The target was the kringle domain of plasminogen from Notamacropus eugenii.

Target sequence: ECYEGKGENYRGTTSTTISGKKCQAWSSMTPHQHKKTPDNFPNADLIRNYCRNPDGDKSPWCYTMDPTVRWEFCNLEKC

Starting antibody Fv, numbered sequentially along each chain: VH: QVQLVQSGAEVKKPGASVKVSCKASGYTFTSHGFHWVRQAPGQGLEWMGRIHLYEDYIKYAPRLQDRVTMTRDTSTSTVYMELSSLRSEDTAVYYCARELEGIMQYWGQGTTVTVSS VL: DVVMTQSPLSLPVTLGQPASISCKSSQSLQVDPDLSLLNWFQQRPGQSPRRLIYWASTRSSGVPDRFSGSGSGTDFTLKISRVEAEDVGVYYCMQTGSWTHTFGQGTRLEIK

Every structure and binding outcome here came from computation rather than experiment.

## Step 1: heavy E55L

Heavy E55L gave higher predicted affinity than the starting design. In CDR-H2, the glutamate had only grazed target M65, whereas leucine packed against target T30. A nonpolar side chain plausibly suited the threonine's methyl group better than a charged one. This variant became the parent sequence.

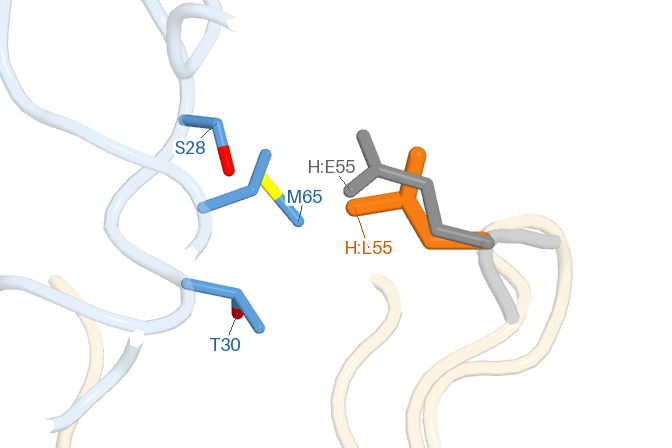
Heavy E55L with target S28, T30 and M65, showing the old side chain in gray, the new in orange and the target in blue. In every panel, a dashed line is a polar contact in that particular model; the discussion ignores those that don't recur across predictions.

## Step 2: heavy L55I

Given heavy L55I, binding was expected to diminish. Isoleucine only brushed target T30 and M65, perhaps because branching nearer the backbone made leucine's packing harder to reproduce. New contacts elsewhere, with target P67 and M29, did not compensate, and leucine stayed.

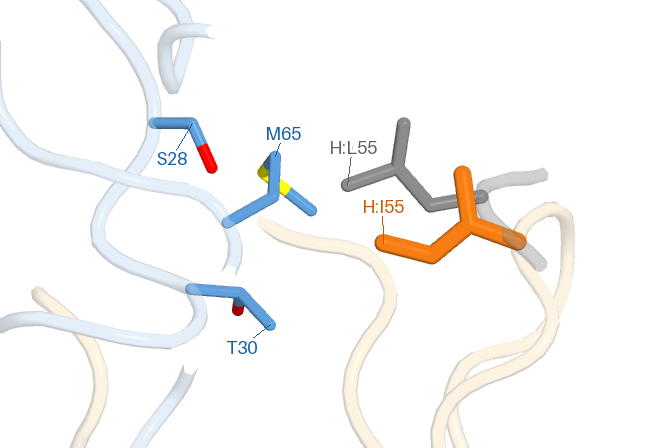
Heavy L55I beside target S28, T30 and M65.

## Step 3: all three light CDRs

Light V31D + L37Q + W55S + W99Y was modelled as a far weaker binder than the parent sequence. Beforehand, light V31 had rested on target R70, light L37 on target Q33, and light W99 on target P67 and T68. Light W55 had hydrogen-bonded to target Q33 and packed against target K35. The variant could not be placed reliably on the target, so its contacts were unknown and no single edit could be blamed. All were dropped.

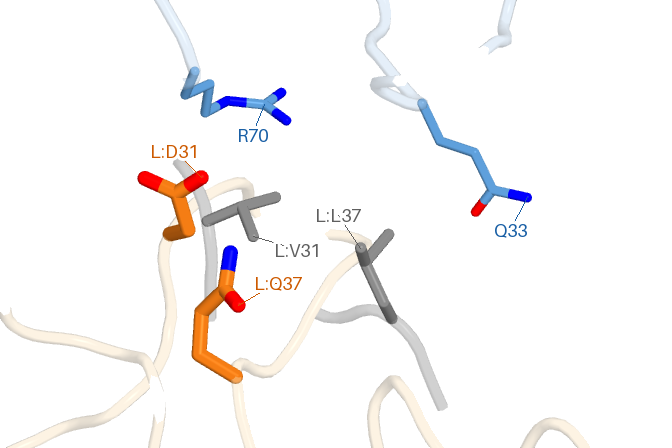
Light V31D + L37Q with target Q33 and R70.

## Step 4: CDR-H2, L1 and L3

For heavy Y54Q + light L35V + light S36N + light S98G, predicted affinity fell sharply. Glycine removed light S98's packing on target P67 and its hydrogen bond to that residue's backbone. Light T96 also lost a hydrogen bond to target Q33. Light V35 still met target H34 and added K35, while the other two positions made no lasting contact. The lost bonds were a plausible cause, though not an isolated one, and the set was discarded.

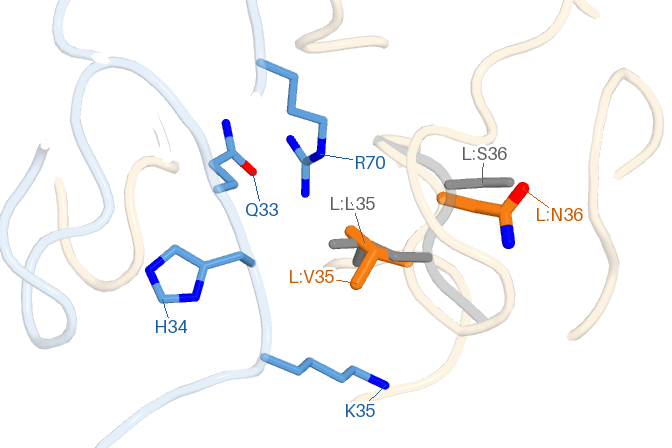
Light L35V + S36N near target Q33, H34, K35 and R70.

## Step 5: light S36N

Adding light S36N alone made essentially no difference to computed binding. Neither side chain engaged the target from this CDR-L1 position, suggesting that the edit had not driven the loss in step 4. The parent sequence stood.

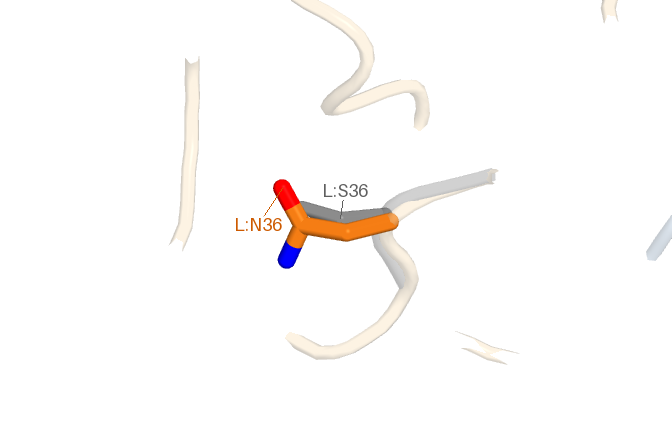
Light S36N, with no target residue close enough to draw.

## Step 6: CDR-H2, L2 and L3

Heavy L55I + heavy Y57F + light S57N + light T96S had higher predicted affinity. Heavy F57, lacking tyrosine's hydroxyl, kept target T30 and P31 and also reached P67; proline rings are good partners for an aromatic face. Light S96 preserved both hydrogen bonds to target Q33, light N57 made no steady contact, and heavy I55 traded packing on target T30 for glancing contact with S28 and M65.

All four entered the parent sequence. The credit belonged to the group, especially as heavy L55I alone had been unfavorable.

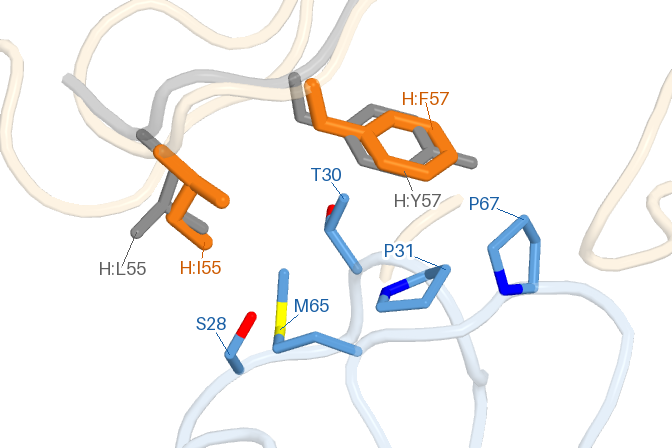
Heavy Y57F + L55I with target S28, T30, P31, M65 and P67.

## Step 7: heavy E99S

With heavy E99S, the model expected diminished binding. This CDR-H3 glutamate had only skimmed target T30, and serine made no stable contact. Heavy F57 lost target P67, although light D34 gained a salt bridge to target K35 and heavy I55 settled onto target T30. The glutamate may have helped position neighboring loops, and it was retained.

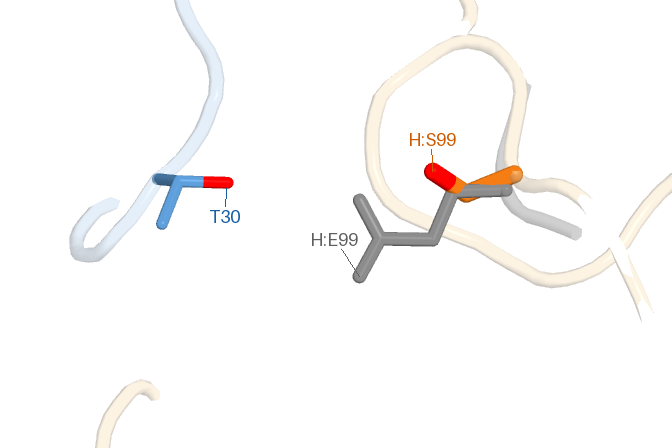
Heavy E99S and target T30.

## Step 8: CDR-H2, L1 and L3

Heavy I55N + light D32M + light S96N + light W99V was a much weaker predicted binder and was rejected. Methionine could not supply light D32's salt bridge to target R70. The other edits replaced residues that had hydrogen-bonded to target Q33 (light S96), covered target P67 and T68 (light W99), or grazed target S28 and M65 (heavy I55). No trustworthy complex emerged to show which change mattered.

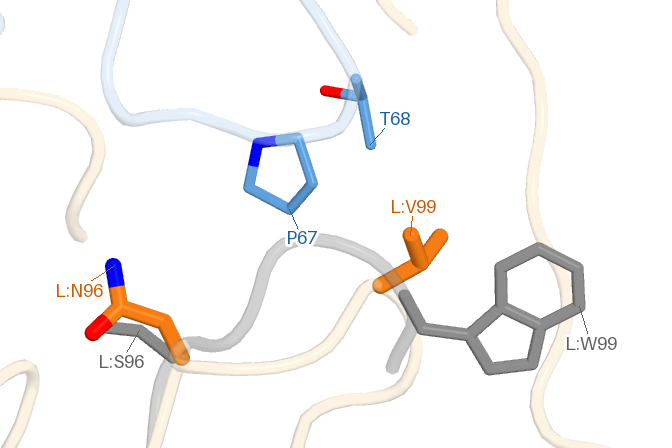
Light W99V + S96N near target P67 and T68, with the old binder laid onto the new pose.

## Step 9: CDR-H2, H3 and L3

For heavy F57L + heavy Q105A + light S98D + light W99E, computed affinity fell. Heavy L57 held target P31 and P67 but lost T30. Light D98 hydrogen-bonded to target H32, giving up serine's contacts with target P31 and P67, including the backbone bond. Light E99 kept only target T68, and light S96 lost a bond to target Q33. Heavy position 105 had no steady contact either way. Poorer coverage around the prolines may have been responsible, and nothing was carried forward.

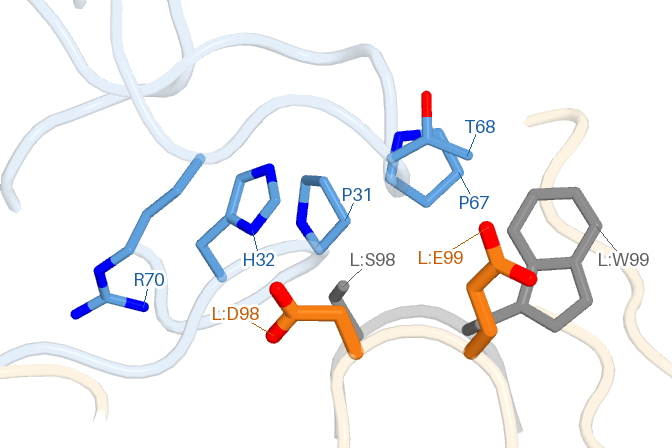
Light S98D + W99E with target P31, H32, P67, T68 and R70.

## Step 10: CDR-H2, H3, L1 and L3

Adding heavy F57Y + heavy E101Q + light S36N + light S98D made modelled binding far weaker. Heavy Y57 lost target P67, and light D98 again exchanged the bond to that proline's backbone for one to target H32. Heavy Q101 remained marginal and light N36 unengaged. New polar contacts with target T30 and K35 did not rescue the set, which was dropped. As in steps 4 and 9, replacing light S98 accompanied a loss, but it was never tested alone.

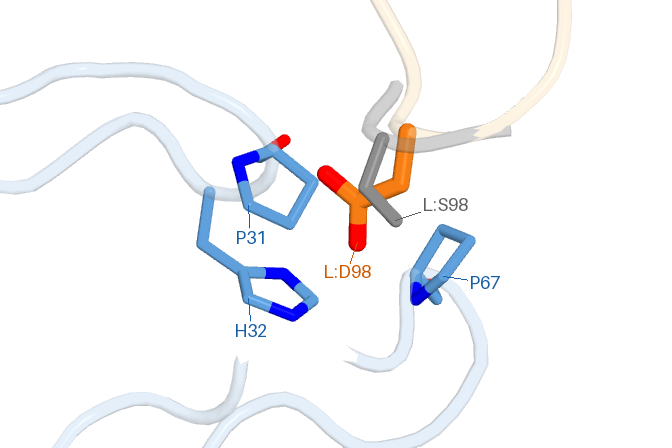
Light S98D beside target P31, H32 and P67.

## Step 11: CDR-H2, H3 and L1

Heavy F57Y + heavy E101Q + light Q30L + light L35D gave much lower predicted affinity. Light D35 formed a salt bridge with target K35 but abandoned target H34. Hydrogen bonds also vanished from light D34 to target K35, and from light W55 and S96 to target Q33. Heavy Y57 kept the ring's contacts, and the other edited positions contributed little or none. The salt bridge and new bonds from heavy R50 apparently could not repay the disrupted network, so the parent sequence stayed.

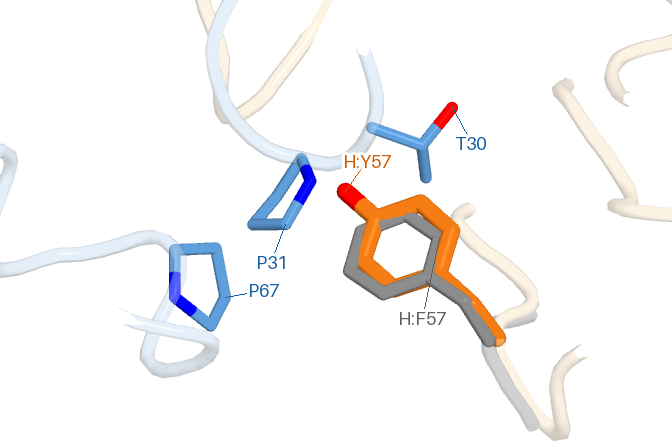
Heavy F57Y against target T30, P31 and P67.

## Step 12: heavy E101L

Given heavy E101L, expected binding was about unaltered. Glutamate had brushed target M29, and leucine brushed target M29 and Q33, so charge here seemed dispensable. Extra contacts, including a backbone hydrogen bond from heavy G102 to target Q33, brought no clear benefit. The edit was not kept.

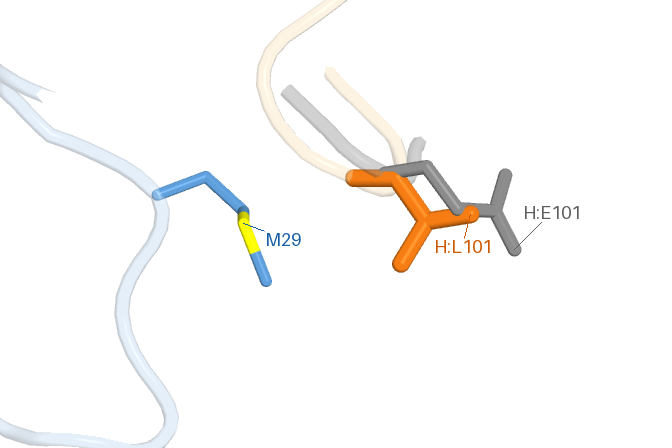
Heavy E101L near target M29.

## Step 13: light W99E

Light W99E, set against the parent sequence, was a stronger predicted binder and was kept. In CDR-L3, tryptophan had packed against target P67 and T68, while glutamate retained only P67, so the contacts did not explain the gain. The same edit had been in the losing set of step 9, a reminder that a group's result can hide a useful member.

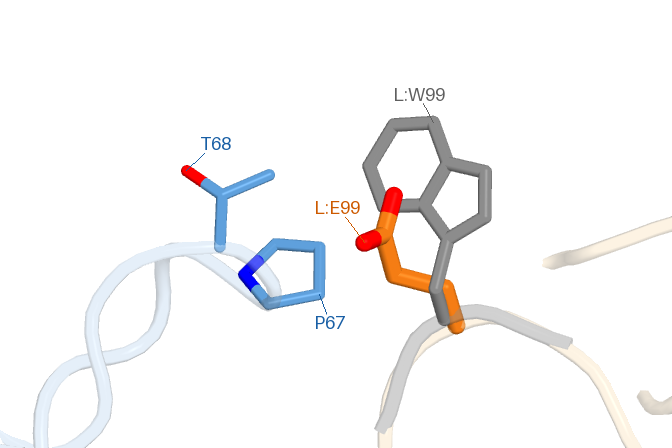
Light W99E with target P67 and T68.

## Step 14: heavy H52N

For heavy H52N, predicted affinity stayed roughly level. Asparagine lost the CDR-H2 histidine's packing on target T30, but heavy R50 gained a hydrogen bond to that threonine and heavy I55 packed against it and target M65. These shifts may have cancelled out, and histidine was retained.

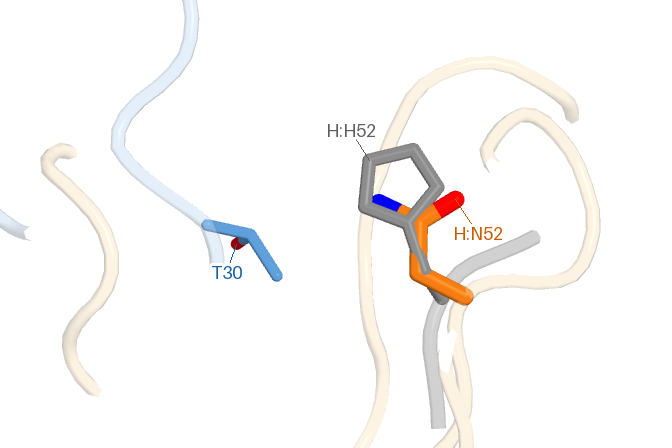
Heavy H52N and target T30.

The best design came from step 13 and carried heavy E55I + heavy Y57F + light S57N + light T96S + light W99E. Its predicted binding was far better than the start's, with a confidently modelled interface.

Final sequence: VH: QVQLVQSGAEVKKPGASVKVSCKASGYTFTSHGFHWVRQAPGQGLEWMGRIHLYIDFIKYAPRLQDRVTMTRDTSTSTVYMELSSLRSEDTAVYYCARELEGIMQYWGQGTTVTVSS VL: DVVMTQSPLSLPVTLGQPASISCKSSQSLQVDPDLSLLNWFQQRPGQSPRRLIYWANTRSSGVPDRFSGSGSGTDFTLKISRVEAEDVGVYYCMQSGSETHTFGQGTRLEIK

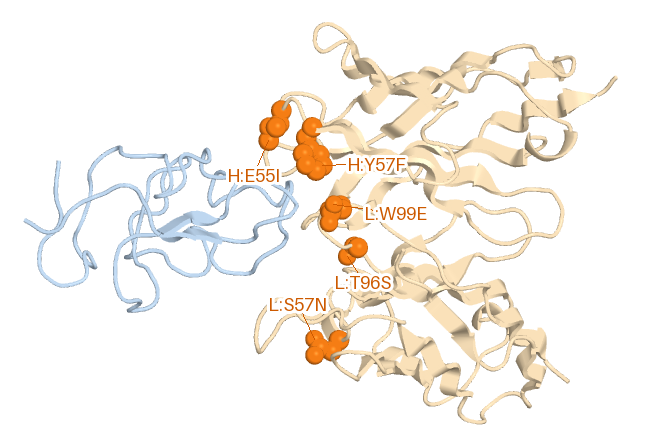
The final complex, with the target pale blue, the binder pale orange and side chains that differ from the start as orange spheres.

Overall, the predictions favored an aromatic ring at heavy 57 across target T30, P31 and P67, and small hydroxyl side chains at light 96 and 98 to bond with target Q33 and the P67 backbone. Light L37 and W55 also held target Q33, light L35 covered target H34, light D34 made a backbone hydrogen bond to target K35, and light V31 and acidic D32 met target R70. These preferences rested on contacts and grouped edits.

Single edits favored glutamate over tryptophan at light 99, glutamate over serine at heavy 99, and leucine at heavy 55, even though the best design carried isoleucine. Heavy 52, heavy 101 and light 36 tolerated the single edits tried. The predictions argued against combinations that disturbed the light chain's bonds to target Q33, P67 or R70, even when they offered a new salt bridge or hydrogen bond in exchange.